Q: The target is a CN hydrolase domain-containing protein from Massilia: MLNIDVNANHFHAALAEHWKTDSLPDFIGIIAGDGTMLAMEEKEDYVDRRPRYDIRPAGVTSIDSFPGDPEHYFTEVTPYIHRAPISGTDAYAICGEGVMGNEGFVAVVNPRGLVWAACFSVSNPFYEVRVVDYCVEARSTHEIIWRFPVERPWEIGFTYLDF

The starting nanobody is: DVQLVESGGGLVQAGGSLRLSCAASGFTVSDYYMYWGRQAPGKGREWVSGISRKSGYTAYASSVKGRFTISRDNAKNTLYLQMNNLKPEDTALYYCARINARKDKNDTGLYWGQGTQVTVSS

Modelled complex:
């Protein structure tokens, strides 16, 4: 899969530049700070009018594999201000919206740059984030918690909240 | 103070239409992702439709797509839900919600209105 280093201090130049202005590759899956990316297949079913997810790795690629000018493949996201610290590191988790009203993202960031981001088009926005047992927990407007292990964010777990 | 007040609910026959309003105060609606949710008796909360803050892009739950339209009127600071071809299964308390997470104090990141009841008779 990808090599995640929470303490990373070297980042892909184009990715780092675009992240300064809240921009990420227009990509479904995990984007690592070194410019490697893991495509994720989004499969959903509906049960009791809420989605049930089966989100699986589909293949590794990189920003450098985009045809033509890489600048054409970045899109703006909307991170929320709240930051959830990751114990034992100088990193923190954030979450927010993509461009479309059904899009959301989660990211882990350290003071030097973007460690990884996870972007999805079936999640809706994530509006609440916390870190529990070295996993990022992000709550969507579907009232579903997505759980991302900090160093293996592609091993996604789900908690379907009852109300 | 942030306040969301829903109105426009009522009793309607199947196939009918209603327009819900969410009057907002204490913030500007176009600065936030906003959405309509609904809750039928004994059921969990269901996201119905959302509108993004930046470009105003909309999204809909599959159960309402093609029948419901979310919109906002920035001059009135109001969010709307136009509901057409209503079905008995649309019967629920409808509420609007604003996403907001504040760095220093926010515990939930959401503000909810009290809701407006929609009842669709067969």
């Amino acid at each position: 899969m990808l090599n995640i280093d929470v303490n990373a201090n070297h980042f892909h130049a184009a990715l780092a530049e675009h992240w300064k202005t809240d921009s990420l590759p227009d990509f479904i899956g995990i984007i690592a700070g070194d410019g490697t990316m893991l495509a994720m297949e989004e499969k959903e079913d509906y049960v009791d009018r809420r989605p049930r997810y089966d989100i699986r790795p589909a293949g590794v690629t990189s920003i450098d594999s985009f045809p033509g000018d890489p600048e054409h493949y970045f899109t703006e996201v909307t991170p929320y201000i709240h930051r959830a610290p990751i114990s034992g590191t100088d990193a923190y988790a954030i979450c927010g919206e993509g461009v479309m009203g059904n899009e959301g993202f989660v990211a882990v960031v350290n003071p030097r740059g973007l460690v990884w981001a996870a972007c999805f088009s079936v999640s809706n926005p994530f509006y609440e984030v916390r870190v529990v047992d070295y996993c990022v927990e992000a709550r969507s407007t579907h009232e579903i918690i997505w759980r991302f292990p900090v160093e293996r964010p592609w091993e996604i777990g789900f908690t379907y909240l009852d109300f | 103070d942030v306040q969301l007040v829903e109105s426009g609910g009522g009793l309607v026959q199947a196939g009918g239409s209603l327009r819900l309003s969410c009057a907002a105060s204490g913030f500007t609606v176009s600065d936030y992702y906003m959405y309509w949710g609904r809750q039928a008796p004994g059921k969990g909360r269901e996201w119905v439709s959302g509108i993004s803050r930046k470009s105003g892009y909309t999204a809909y739950a599959s159960s309402v797509k093609g029948r419901f339209t979310i919109s906002r009127d920035n001059a009135k600071n109001t969010l709307y839900l136009q509901m057409n071809n209503l079905k008995p299964e649309d019967t629920a308390l409808y509420y609007c919600a604003r996403i907001n997470a504040r760095k220093d104090k926010n515990d939930t990141g959401l503000y909810w209105g009290q809701g407006t009841q929609v009842t669709v008779s067969s």

A: All structures and binding outcomes here are computed predictions, untested by experiment.

Q: Numbering each chain sequentially, what does A101G do in the binder's CDR3?

A: Ala101 only grazes target Tyr80 and Ile81. The substitution is predicted to strengthen binding and is kept. Glycine just brushes Ile81, so contacts don't explain the gain, though added backbone freedom may help the loop settle.

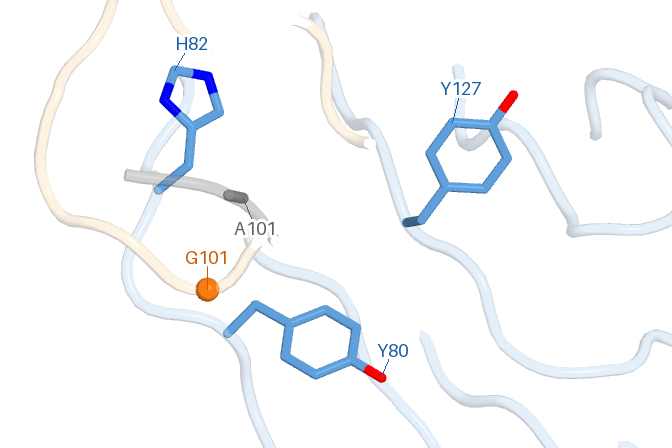
A101G beside target Tyr80, His82 and Tyr127, with the old side chain gray, the new orange and the target blue. Here and below, any dashes link polar atoms that lie close in one sampled model; a bond that most other predictions lack is treated as absent in the text.

Q: In CDR2, Tyr57 rests against target Val99 and Met100. How does Y57F compare with the best design so far?

A: Predicted affinity falls, so tyrosine stays. Phenylalanine keeps both contacts, while binder Asn100 gains packing with target Tyr80 and binder Arg102 a salt bridge to target Asp22. The hydroxyl seems useful, but the contacts don't show why.

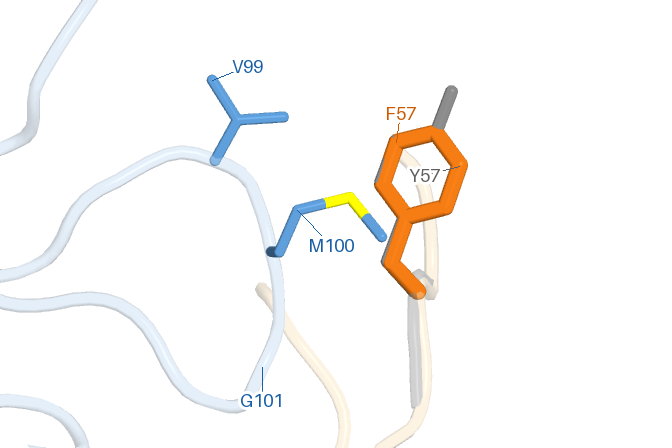
Y57F with target Val99, Met100 and Gly101.

Q: What about I99D in CDR3?

A: Ile99 nestles among target Tyr80, Pro125, Tyr127 and Thr141. Aspartate is predicted to weaken binding greatly, and no reliable pose emerges. Burying a charge in this largely nonpolar patch is probably costly.

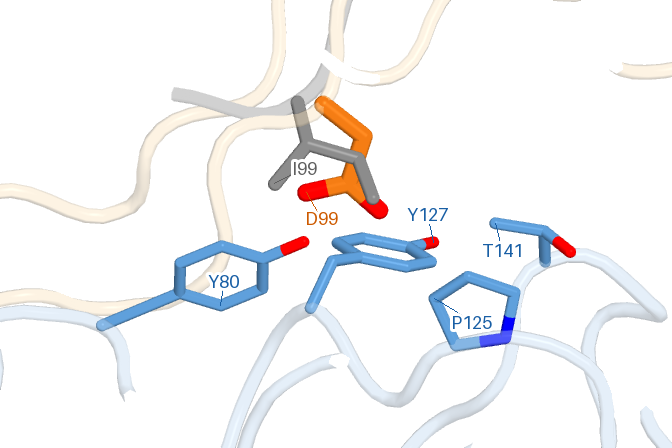
I99D overlaid on the earlier pose, with target Tyr80, Pro125, Tyr127 and Thr141.

Q: Arg102, in the same loop, skims target Ile81. What happens with R102L?

A: Predicted affinity rises, and this mutant becomes the best design so far. Leucine lies against target Tyr80, whose aromatic ring likely suits a nonpolar partner better than a long, charged one.

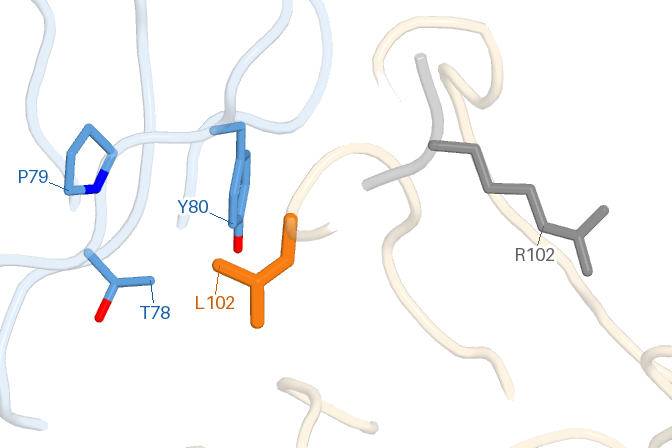
R102L with target Thr78, Pro79 and Tyr80, the old binder overlaid on the new pose.

Q: And Y35L in CDR1, where tyrosine contacts target Thr141?

A: It is predicted to weaken binding sharply. Leucine finds no consistent contact and the pose shifts, also separating binder Arg45 from the like-charged target Arg139. The tyrosine's reach may help set the binder's orientation.

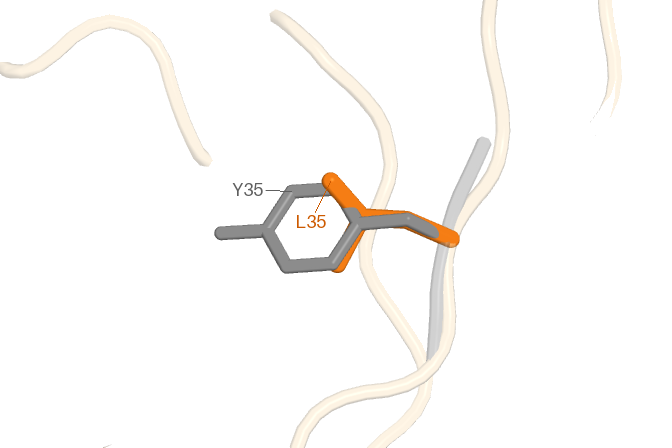
Y35L, with the old binder overlaid on the new pose.

Q: CDR3's Thr108 leans on target His82. How does T108Y fare?

A: Predicted affinity falls steeply, and the mutant cannot be placed with confidence. A large ring may not fit where the compact threonine does.

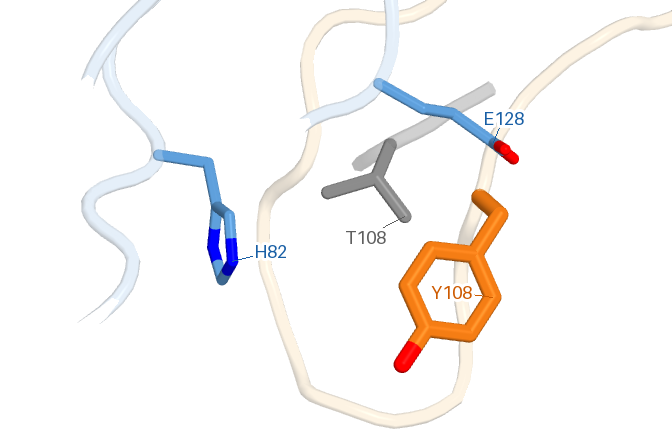
T108Y with target His82 and Glu128.

Q: What does L102G do, given the binder leucine's contact with target Tyr80?

A: It is predicted to weaken binding, so leucine remains. Glycine merely brushes target Pro79, Tyr80 and Ile81. Hydrogen bonds vanish between binder Arg53 and target Thr78, and between the backbones of binder Gly101 and target Ile81. Leucine's packing plausibly steadies these neighbors.

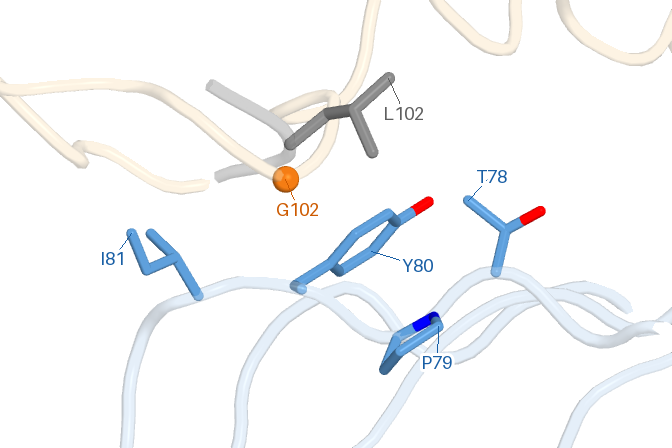
L102G with target Thr78, Pro79, Tyr80 and Ile81.

Q: Gly109 in CDR3 lightly touches target Tyr127 and Glu128. What comes of G109Y?

A: Computed affinity falls a long way, with no dependable pose. There may be little room here, or the loop may need a backbone shape that favors glycine.

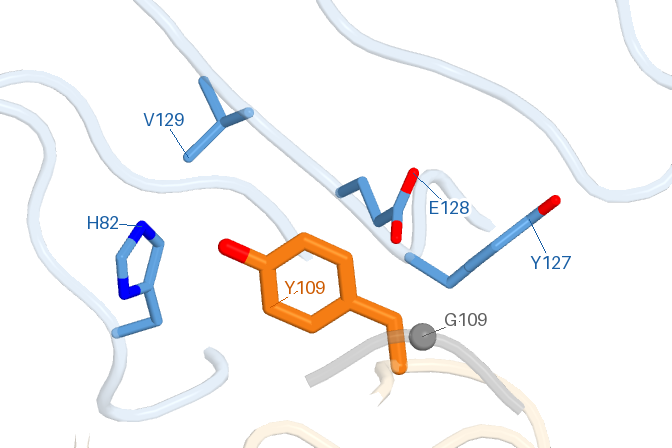
G109Y overlaid on the earlier pose, with target His82, Tyr127, Glu128 and Val129.

Q: How about K105I, at a CDR3 lysine lying against target Ile81?

A: This is predicted to weaken binding severely, leaving the pose uncertain. Lysine's flexible chain can pack while its charge stays in water, an arrangement that branched isoleucine probably cannot copy.

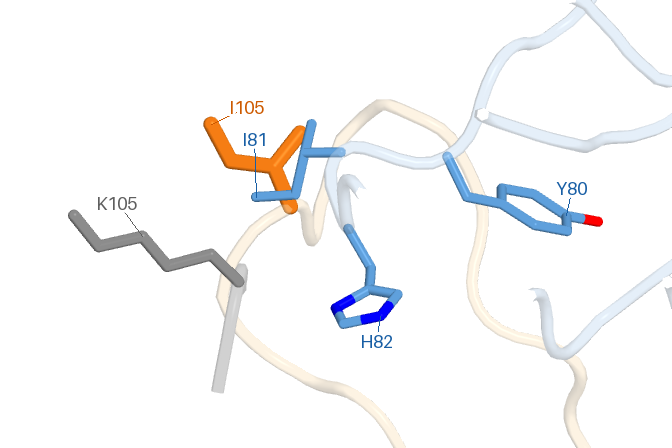
K105I overlaid on the earlier pose, with target Tyr80, Ile81 and His82.

Q: Back at binder Ile99, amid target Tyr80, Pro125, Tyr127 and Thr141, what does I99Y do?

A: Predicted affinity falls heavily, and no convincing complex forms. Taken with aspartate, this suggests that the pocket needs both nonpolar character and moderate size.

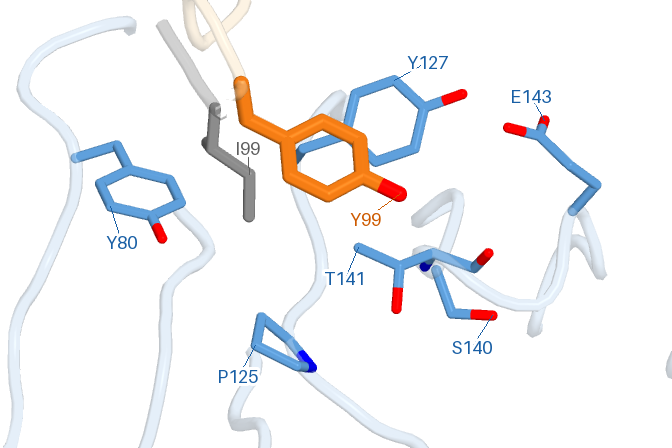
I99Y overlaid on the earlier pose, with target Tyr80, Pro125, Tyr127, Ser140, Thr141 and Glu143.

Q: CDR3's Leu110 sits against target Tyr127. What about L110K?

A: Lysine is predicted to weaken binding greatly and yields no trustworthy pose. Leucine likely gives the ring a nonpolar cover that a charged side chain replaces poorly.

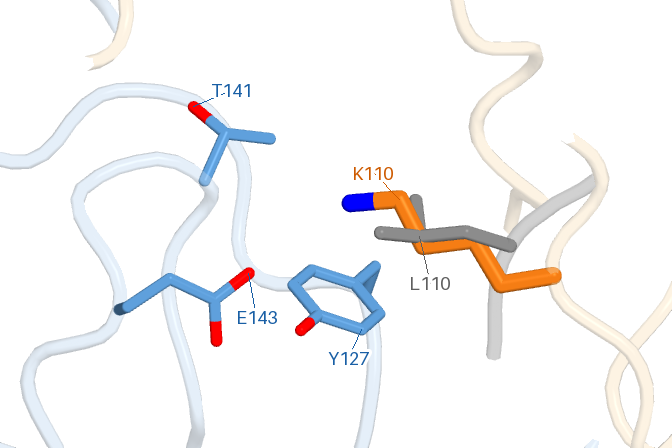
L110K overlaid on the earlier pose, with target Tyr127, Thr141 and Glu143.

Q: And G101P in the binder?

A: In the best design so far, binder Gly101 shares a backbone hydrogen bond with target Ile81. With proline, predicted affinity falls sharply. Only a faint touch on Ile81 remains, probably because proline lacks an amide hydrogen and restricts the backbone.

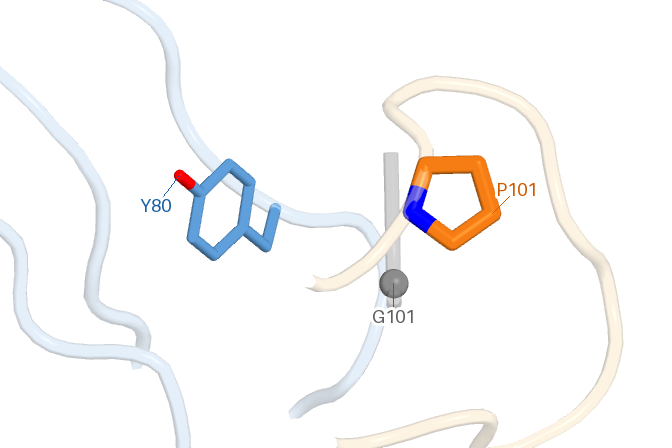
G101P with target Tyr80.

Q: Its CDR3 neighbor Asn100 hardly reaches target Tyr80. How does N100F do?

A: Predicted affinity falls by a wide margin. Phenylalanine does pack against target Tyr80 and Tyr127, while binder Lys54 pairs with target Glu76 and binder Leu102 meets target Thr78. However, the binder loses the hydrogen bonds from Arg53 to target Thr78 and from Gly101 to target Ile81, along with Ile99's contact with target Thr141. The ring seems to displace interactions worth more than those it adds.

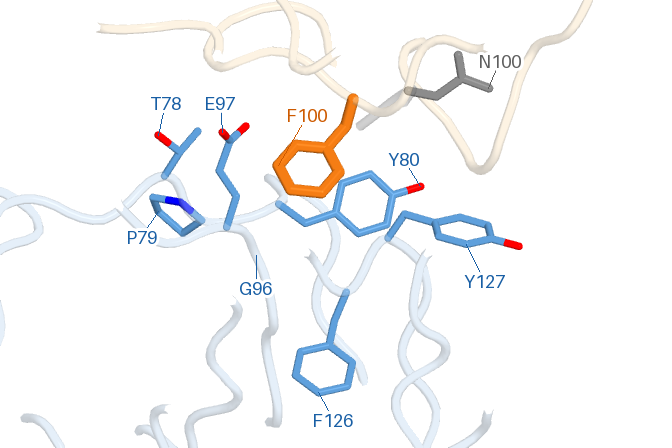
N100F with target Thr78, Pro79, Tyr80, Gly96, Glu97, Phe126 and Tyr127.

Q: What does G109R do, where the binder's glycine grazes target Tyr127 and Glu128?

A: It is predicted to weaken binding drastically, with no credible pose. Arginine could in principle pair with the glutamate, but crowding or backbone strain probably dominates, as with tyrosine.

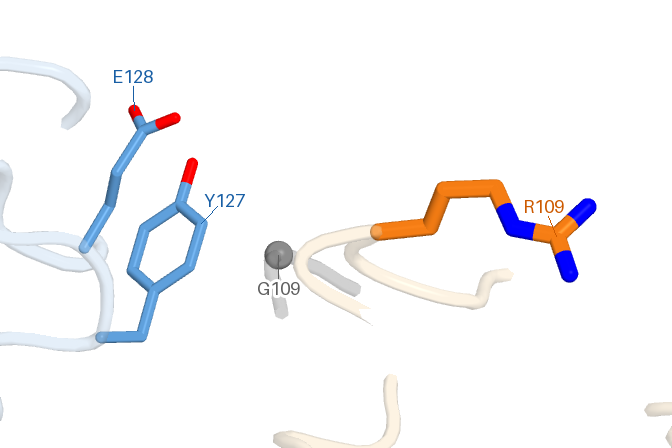
G109R with target Tyr127 and Glu128.

Q: Ser52 in CDR2 makes slight contact with target Glu97 and Val99. What follows from S52L?

A: A large fall in predicted affinity follows, and the binder's placement is unresolved. Serine may occupy a gap too tight or too polar for leucine.

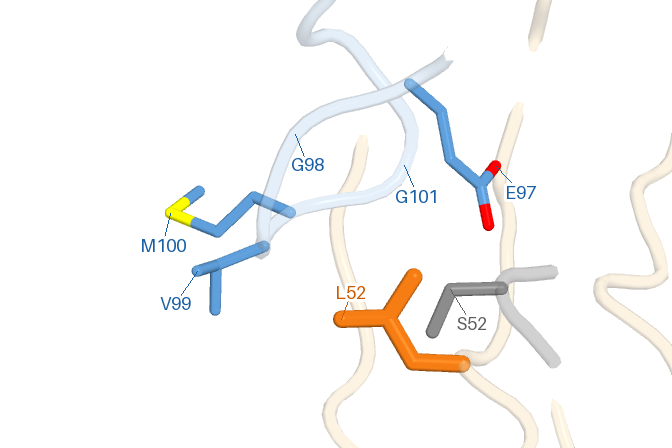
S52L with target Glu97, Gly98, Val99, Met100 and Gly101.

Q: Ser55, also in CDR2, has no lasting target contact. What about S55F?

A: It is predicted to strengthen binding and is carried forward. Phenylalanine has no stable contact either, but binder Lys54 gains a salt bridge to target Glu76. The benefit may be indirect, through the loop's shape.

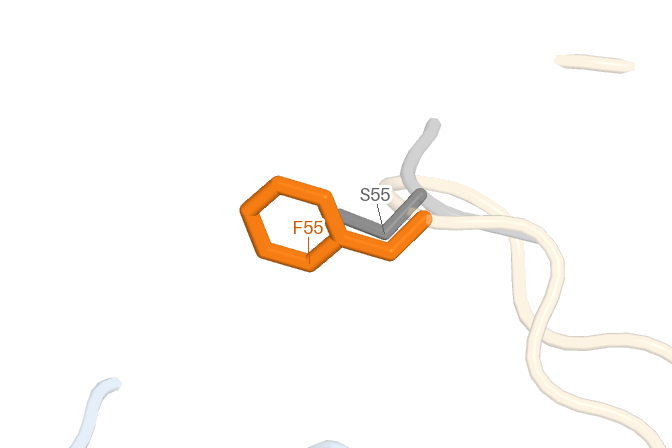
S55F in the binder's CDR2.

Q: And G109A, adding a methyl where the binder skims target Tyr127 and Glu128?

A: Predicted affinity falls steeply, so glycine stays. Alanine packs against both residues, and binder Ser52 gains a hydrogen bond to the backbone of target Val99, but binder Lys105 loses its contact with target Ile81. Since alanine, arginine and tyrosine all fare poorly, the loop's shape likely depends on glycine.

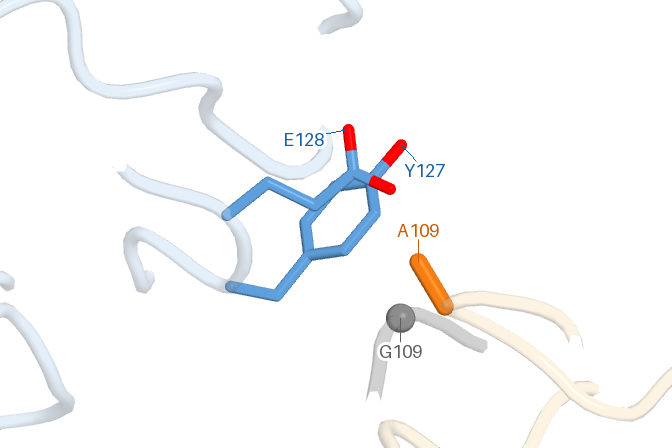
G109A with target Tyr127 and Glu128.

Q: Which design is best overall?

A: The mutant combining A101G, R102L and S55F has a confidently modelled interface and a predicted affinity far above the start: DVQLVESGGGLVQAGGSLRLSCAASGFTVSDYYMYWGRQAPGKGREWVSGISRKFGYTAYASSVKGRFTISRDNAKNTLYLQMNNLKPEDTALYYCARINGLKDKNDTGLYWGQGTQVTVSS

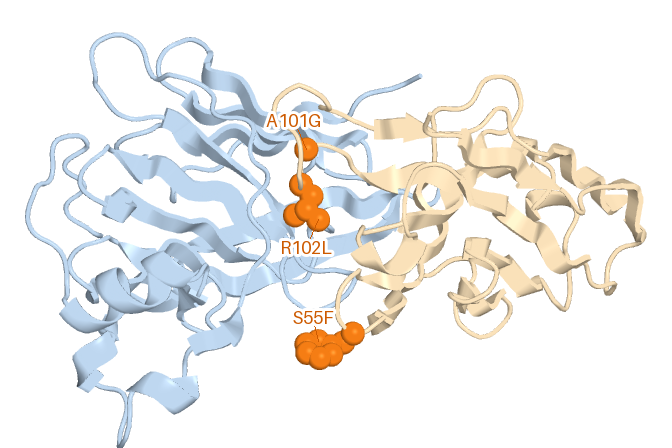
The final complex, with the target pale blue, the binder pale orange and the changed side chains as orange spheres.

Q: What does this target want from a binder?

A: The predictions favor medium-sized nonpolar side chains around target Tyr80 and Tyr127, supplied by binder Ile99, Leu102 and Leu110. They favor glycine at binder positions 101, whose backbone bonds to target Ile81, and 109, along with flexible Lys105 and compact Thr108 against target Ile81 and His82.

Outside CDR3, they prefer binder Tyr35 against target Thr141, binder Tyr57 against target Val99 and Met100, a small Ser52 and phenylalanine at 55. The modelled interface also includes binder Tyr33 and Trp47 for aromatic packing, and binder Arg53, Lys54 and Glu46 for polar links to target Thr78, Glu76 and Arg49, though no substitution tests these.

The predictions argue against aspartate at binder position 99 or lysine at 110, extra bulk at 52, 99, 100, 108 or 109, and proline at 101. Added contacts tend not to pay when they disrupt existing ones.